# A minibinder for a Streptomyces anti-sigma factor antagonist

The target was an anti-sigma factor antagonist from Streptomyces.

Target sequence: MTVPPDREAAEPQGTAPSDGALLPTSTGPTLSLVSRRGARHAVVVVEGPIDYHTTPQLLGHLTTKEMQEVPLLVLDLSKVDFCDSSALGAFVDLHRRRTEAGRGFGLAGTQPEVHRILELTRLTTVLPLYATTEQALAESPEA

Starting binder: SKMEEYIISLVYLLKDAMNALLDKTISKEVRRDLPDLVVEIFKALDEDKGMEEKVKEIRKKFKEITGIN

Here is the predicted structure of the unmutated complex.
């Protein structure tokens, strides 16, 4: 369902608008972001598509003062099956920002389609990539 | 690394070009010309030689097509 971005009734609940007072958004999918914090790192497990519509939520979560201060940020992408060019821009933004601050950033657990776009854009030569979050935490230098 | 900086620049240009294509209000000329620029971006990413010059050319073409700096 990539073409109809203005399709408000994509899911069963899209046609019952009045109860949506508790819903975070009335358009398109959102991300599930679950953060786990250690003494020198944060792991954010992302679920859902990372694209033009969801990238602002992702960046908003990851650029809070609390998140910016951790020495190492790892995004666990094992539950992400789609990234577009906006997602790639967000990964580059995080990488640049954290590198400028002397802090680490990495991606873990990329699914085949996501890994392919990273290869096609050569971001596999720029971004720290790890097969698993555990590997990222074991192999990354502390900031 | 200079190569890393050029790759990053091309990724930003790709993002900007794709976002412009998603804008339903772009002119027929922009819609006609941007896809070729996207192809140029991927070609530049596939080559090591002359990447700095290709980044400059693609950035100039993006500005010429879209009017966006």
């Amino acid at each position: 369902m990539t073409v109809p971005p203005d399709r408000e009734a994509a899911e069963p609940q899209g046609t019952a608008p009045s109860d949506g007072a508790l819903l975070p958004t009335s358009t398109g999918p959102t991300l599930s972001l679950v953060s786990r914090r250690g003494a020198r790192h944060a792991v954010v497990v992302v679920e859902g598509p990372i694209d033009y519509h969801t990238t602002p939520q992702l960046l908003g979560h990851l650029t809070t003062k609390e998140m910016q201060e951790v020495p190492l940020l790892v995004l666990d992408l094992s539950k992400v099956d789609f990234c577009d060019s906006s997602a790639l821009g967000a990964f580059v933004d995080l990488h640049r920002r954290r590198t400028e601050a002397g802090r680490g950033f990495g991606l873990a657990g990329t699914q085949p389609e996501v890994h392919r776009i990273l290869e096609l854009t050569r971001l596999t030569t720029v971004l720290p990539l790890y097969a698993t979050t555990e590997q990222a935490l074991a192999e990354s230098p502390e900031a | 690394s200079k190569m890393e900086e050029y790759i990053i620049s091309l990724v930003y240009l790709l993002k900007d070009a794709m976002n412009a294509l998603l804008d339903k209000t772009i002119s027929k000329e922009v819609r006609r010309d941007l896809p070729d620029l996207v192809v140029e971006i991927f070609k530049a990413l596939d080559e090591d030689k002359g990447m700095e010059e290709k980044v400059k050319e693609i950035r100039k073409k993006f500005k010429e097509i879209t009017g966006i700096n």

No binding measurements enter this account; every structure and effect was predicted.

## The first helix and its neighbors

The first design changed the binder at E4→V, V11→S and L45→M. E4 had rested on target V126, V11 on target L88 and L123, and L45 on target T121, with a backbone hydrogen bond to target R122. The calculation strongly disfavored it and found no reliable pose. Polar serine probably suited the two leucines poorly.

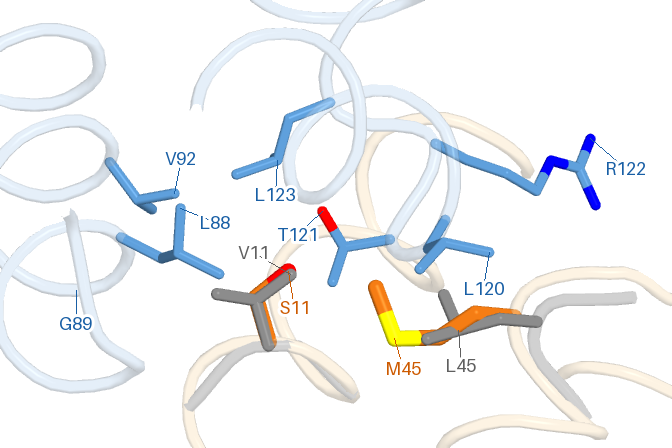
L45→M and V11→S on the earlier pose near target L88, T121 and L123, with old side chains gray, new ones orange and target residues blue. Dashes in these pictures mark polar contacts in a single prediction; a bond that most other predictions lack is treated as absent in the text.

Next came E4→K, I7→L and L14→F, where I7 had touched target R122 and V126, and L14 target S85. This came out far behind in the prediction, without a dependable placement. The charge reversal, altered branching or larger ring could each have contributed.

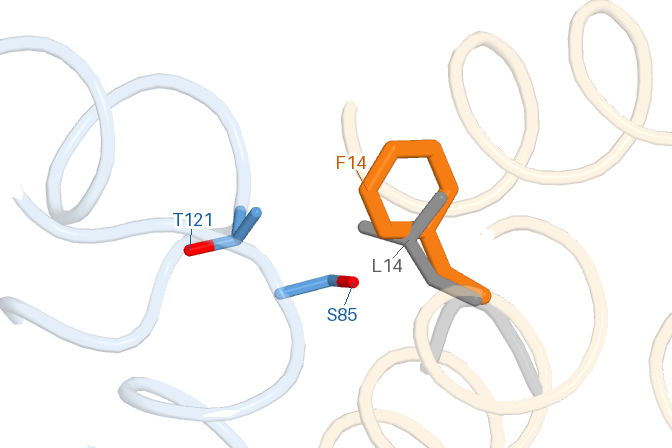
L14→F on the earlier pose, near target S85 and T121.

The third design combined E4→Q, I8→V, V11→A and D48→S. I8 had lain against target V92, R96 and V126, while D48 formed a salt bridge with target R122. Binding was predicted to weaken sharply, and the pose was uncertain. Shortening two nonpolar side chains may have left the interface underfilled.

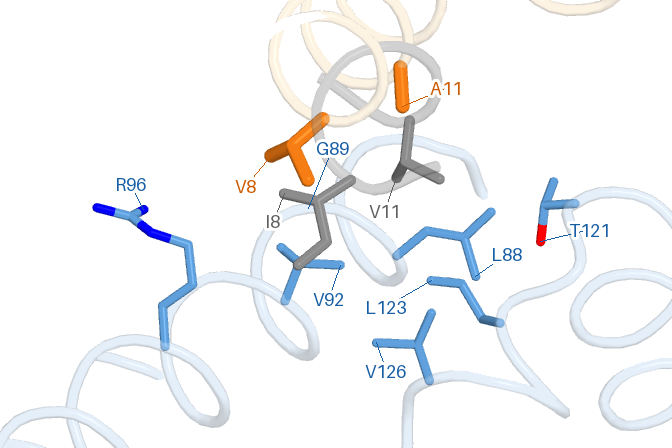
V11→A and I8→V on the earlier pose, near target L88, V92, L123 and V126.

L14→H, L22→Y, F42→I and D48→E followed. L22 had contacted target Y52, and F42 had grazed target L120 and T121. The set was expected to hurt badly, and no trustworthy complex emerged to show why.

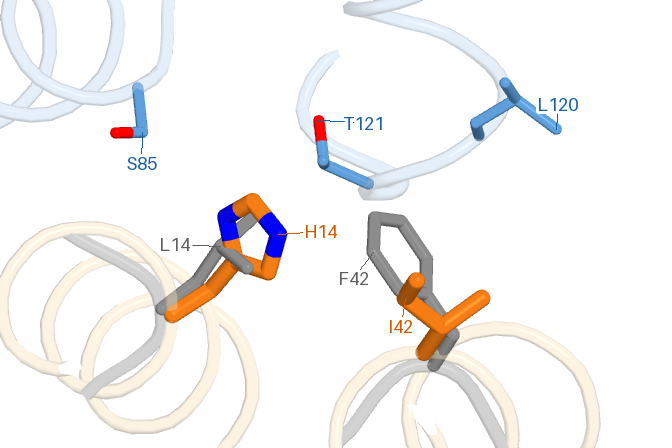
L14→H and F42→I on the earlier pose, near target S85, L120 and T121.

V11→E, F42→I and D48→L revisited the contacts with the target's leucines and R122. The design fell far behind in the prediction, with no settled pose. Burying a carboxylate among leucines was one plausible cost.

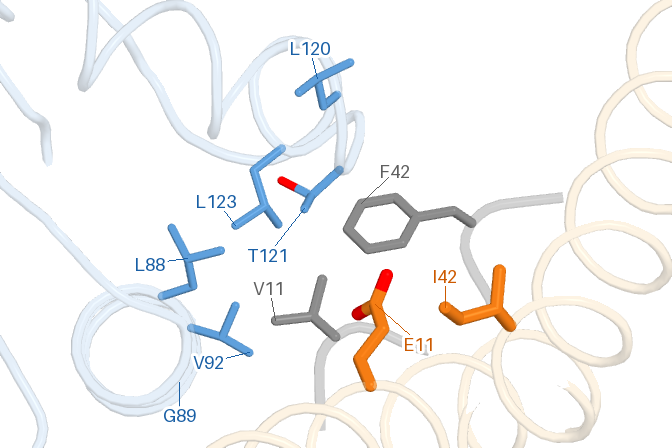
V11→E and F42→I on the earlier pose, near target L88, L120 and L123.

Another design carried E4→Q, K15→V, L45→P and D48→N; K15 had lain along target S85 and S86. It was predicted to diminish binding greatly and could not be placed reliably. Proline, lacking a backbone amide hydrogen, may have distorted the second helix.

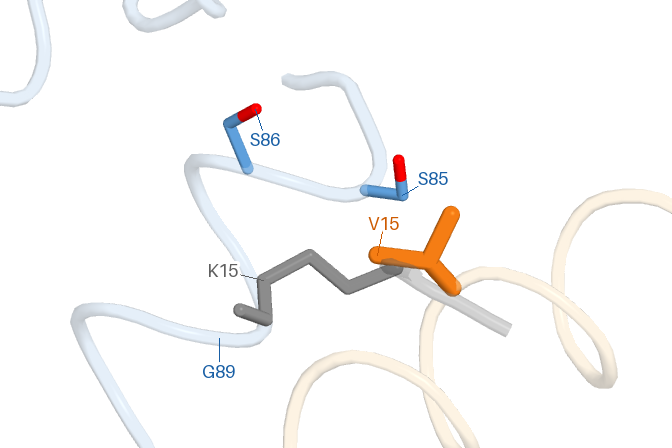
K15→V beside target S85, S86 and G89.

## Around target S85 and R122

K24→I, F42→W and E47→Q altered peripheral residues: K24 had no lasting contact, F42 skimmed target L120 and T121, and E47 brushed target R122. Predicted binding was essentially unchanged, so the starting binder remained the working design. W42 packed against target I117, L120 and T121, and Q47 made a backbone hydrogen bond to target R122, but the added contacts brought no net gain.

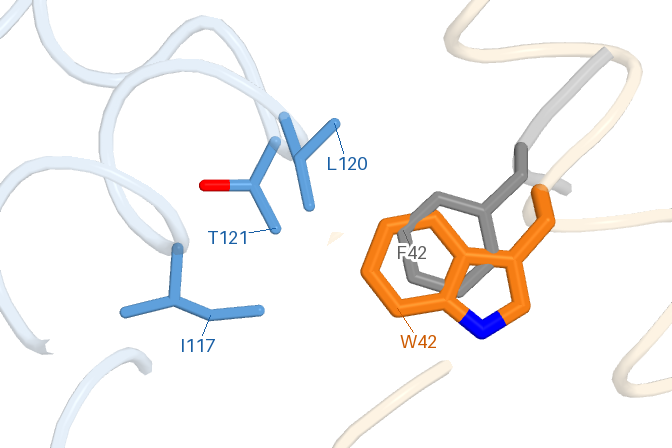
F42→W beside target I117, L120 and T121.

M18→D and D48→G replaced a methionine resting on target S85 and the aspartate paired with target R122. The pair came out ahead in the prediction and became the working design. D18 hydrogen-bonded to S85, plausibly because a carboxylate complements a serine hydroxyl. G48 hardly reached R122, but binder D46 gained a backbone hydrogen bond to it. The salt bridge was thus dispensable here, though neither change could be credited alone.

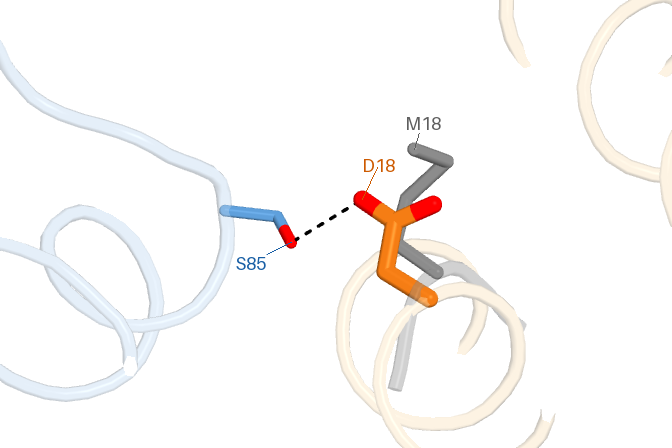
M18→D beside target S85.

On that background, E4→L and K15→H altered the contacts with target V126, S85 and S86. The calculation heavily disfavored them, leaving the pose unresolved. Both removed long, charged side chains, but the cause remained unclear.

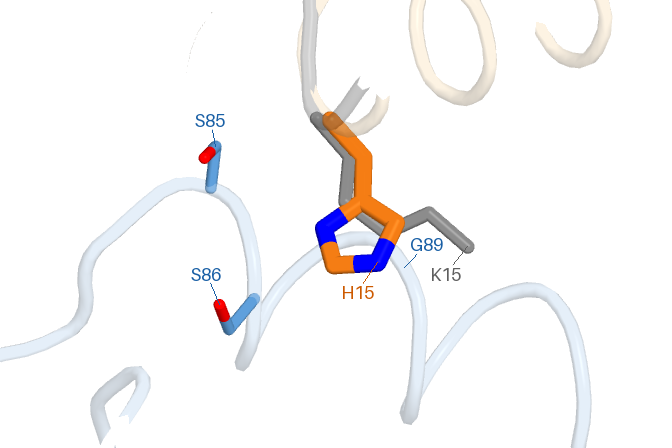
K15→H beside target S85, S86 and G89.

V11→N, D18→M, F42→H and L45→V came next. D18 had been bonded to target S85, and F42 now leaned on target I117. Predicted binding weakened greatly, with no credible pose. The starting binder had accommodated M18, so suspicion fell more on the other changes, including a polar amide facing the target's leucines.

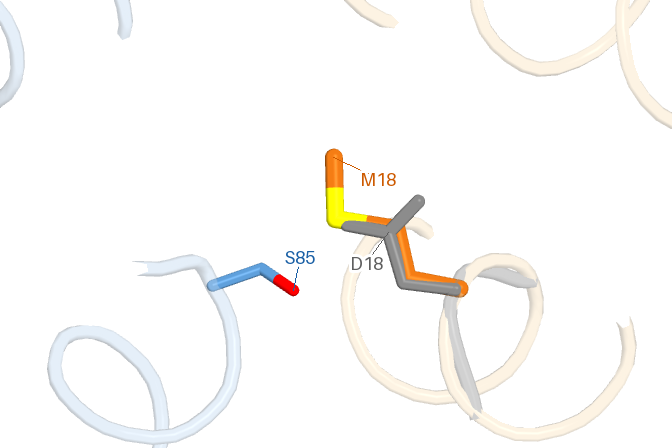
D18→M on the earlier pose, near target S85.

L45→Y and E47→Q changed the residues beside target T121 and R122. This design was expected to hurt binding considerably. Neither new residue kept a stable contact, and binder D46 traded its backbone bond to R122 for a salt bridge. Since Q47 had been tolerated earlier, the bulky tyrosine seemed the likelier cause.

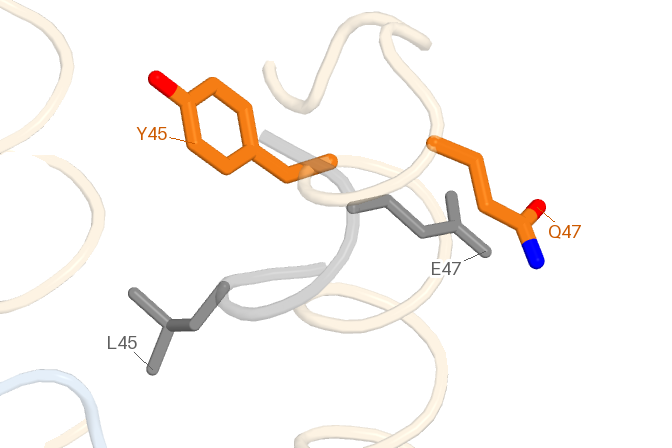
L45→Y and E47→Q, with the old binder laid onto the new pose.

K15→E, N19→Y, L45→F and V55→I were then combined. N19 had touched target Y52 and hydrogen-bonded to target S86; V55 lay outside the interface. The result trailed far behind in the prediction and lacked a reliable pose. A ring at position 45 was again suspect, as was the charge reversal at 15.

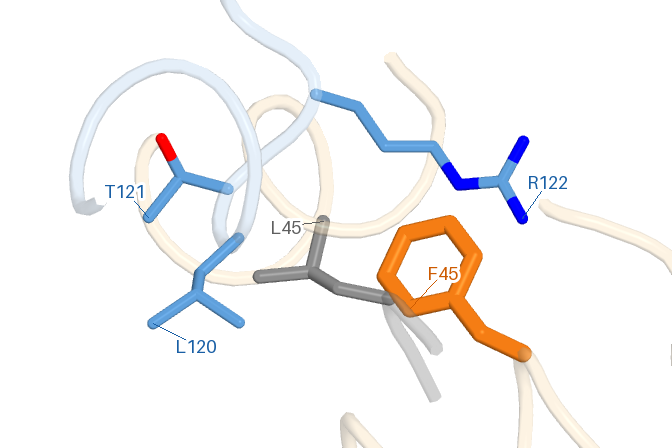
L45→F on the earlier pose, near target L120, T121 and R122.

## The nonpolar patch and its polar border

I7→V and D18→S shortened residues touching target R122 and V126, and target S85, respectively. They were predicted to diminish binding substantially. V7 kept the same partners, while S18 only grazed S85. Serine may have been too short either to bond like aspartate or to pack like methionine, although looser packing by V7 was also possible.

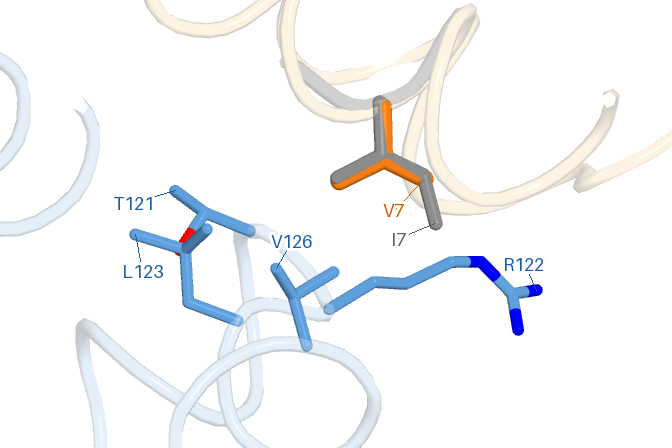
I7→V near target R122 and V126, with the old binder laid onto the new pose.

E4→L, V11→I and L45→V put different aliphatic groups where the binder had met target V126, L88, L123 and T121. The calculation disfavored this by a wide margin and gave no firm placement. Nonpolar character alone was apparently insufficient; shape or the lost E4 charge may have mattered.

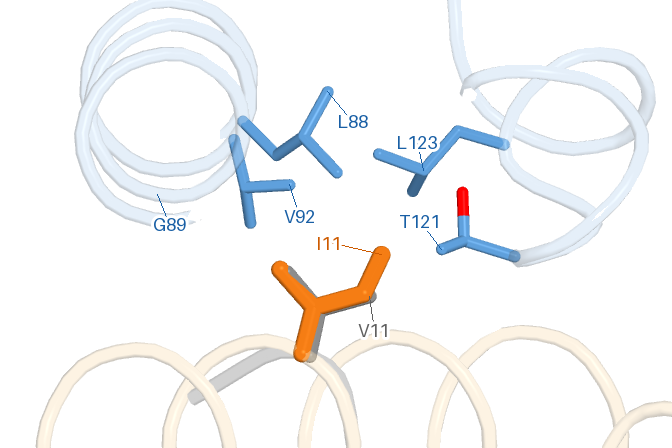
V11→I on the earlier pose, near target L88, V92 and L123.

Four conservative changes followed: V11→T, Y12→F, K15→R and L45→I. Y12 had packed against target V92 and D93 and hydrogen-bonded to target D93 and R96. Binding was predicted to weaken markedly. R15 and I45 retained their predecessors' partners, but T11 exchanged target L123 for V92, and F12 kept its packing without the hydrogen bonds. The missing hydroxyl and shifted contact at 11 were both plausible causes.

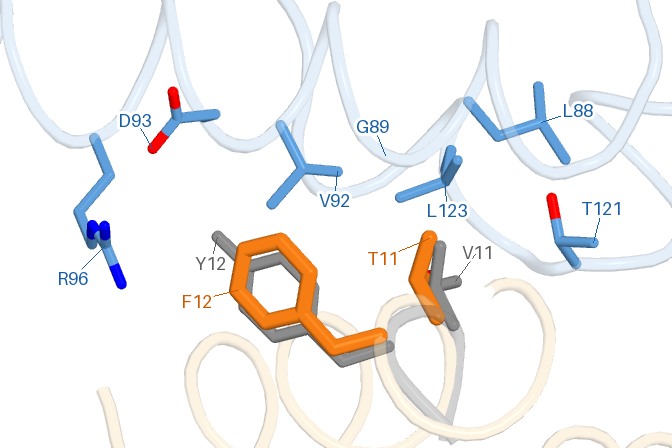
Y12→F and V11→T near target L88, V92, D93, R96 and L123.

## Target Y52 and the binder's second helix

N19→H, T25→S and K28→S changed the asparagine at target Y52 and S86, plus two residues without lasting contacts. The calculation favored this, making it the working design. H19 kept both the packing and the hydrogen bond, while neither serine engaged the target. An imidazole may have fitted the tyrosine ring better, but the contacts did not explain the gain.

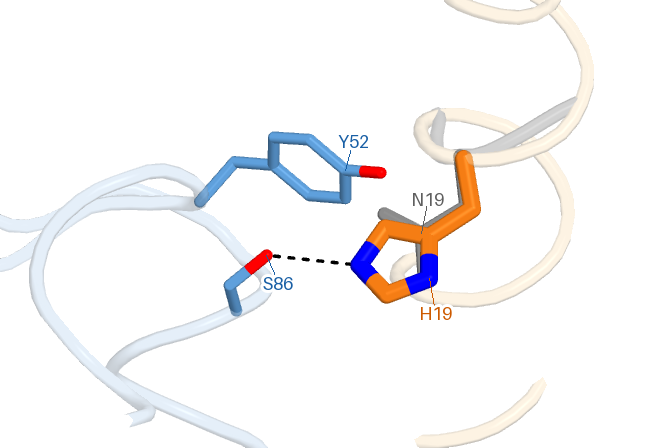
N19→H near target Y52 and S86, with the old binder laid onto the new pose.

F42→N and L45→M replaced the residues lying on target I117 and T121. The design came out far behind in the prediction. M45 preserved leucine's contacts, whereas N42 lost touch with the target and binder Y12 lost its hydrogen bond to target R96. Removing the large nonpolar ring probably loosened the interface.

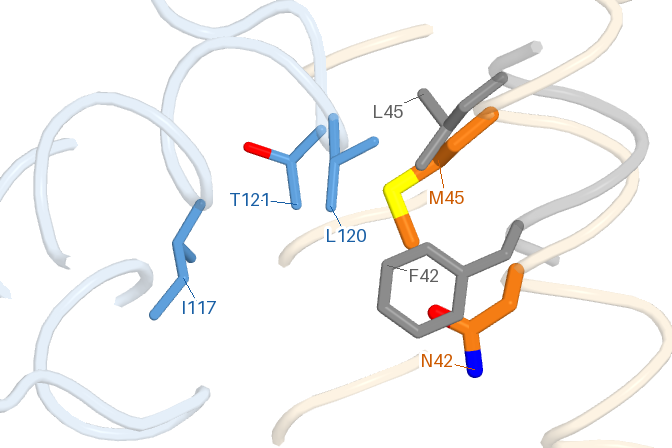
L45→M and F42→N near target I117, L120 and T121.

L22→R, D33→G, P35→K and V39→K were made together; of the old residues, only L22 had a steady target contact, with Y52. The set was predicted to boost binding and was kept. R22 still packed on Y52 and added hydrogen bonds to target H53 and the backbone of target A9, although H19 lost its bond to target S86. Arginine's long stem and polar tip plausibly served both roles. The other changes made no lasting contacts but may have affected the fold.

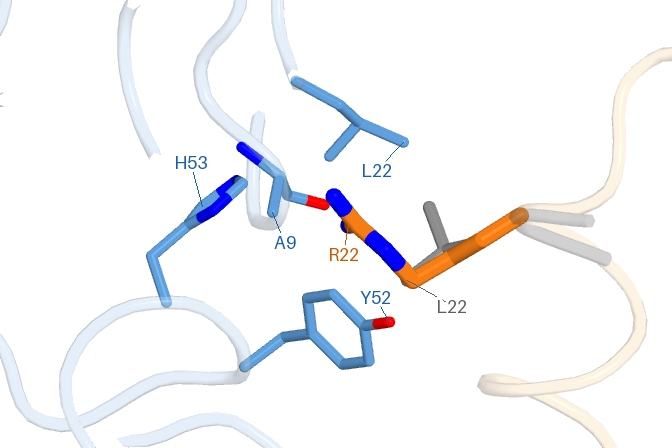
L22→R near target A9, Y52 and H53, with the old binder laid onto the new pose.

## What the target wants

That last design was the best, far ahead of the start in the prediction and with a confidently modelled interface. It carried M18→D, N19→H, L22→R, T25→S, K28→S, D33→G, P35→K, V39→K and D48→G.

Final binder: SKMEEYIISLVYLLKDADHALRDKSISSEVRRGLKDLVKEIFKALDEGKGMEEKVKEIRKKFKEITGIN

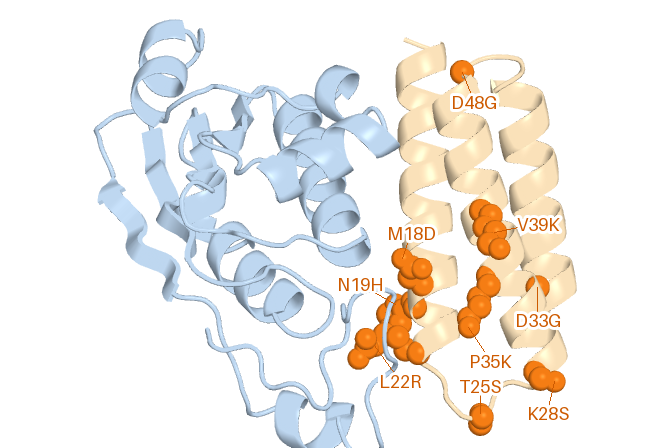
The final complex, with the target pale blue, the binder pale orange and side chains differing from the start as orange spheres.

The predictions favored keeping the binder's nonpolar core: I7 and I8 around target V126, valine at 11 against target L88 and L123, a large aromatic at 42 over target I117, and leucine at 45 on target T121. They also favored retaining E4, L14, K15 and Y12, whose hydroxyl reached target D93 and R96. Gains came with polar residues along the edge: D18 at target S85, and H19 and R22 at target Y52. Backbone hydrogen bonds to target R122 sufficed without the D48 salt bridge.

The calculation disfavored designs with polar or resized side chains at 11, rings at 45, small or polar residues at 42, or replacements for E4 or K15. Because changes always came in groups, these preferences remained inferences about individual positions.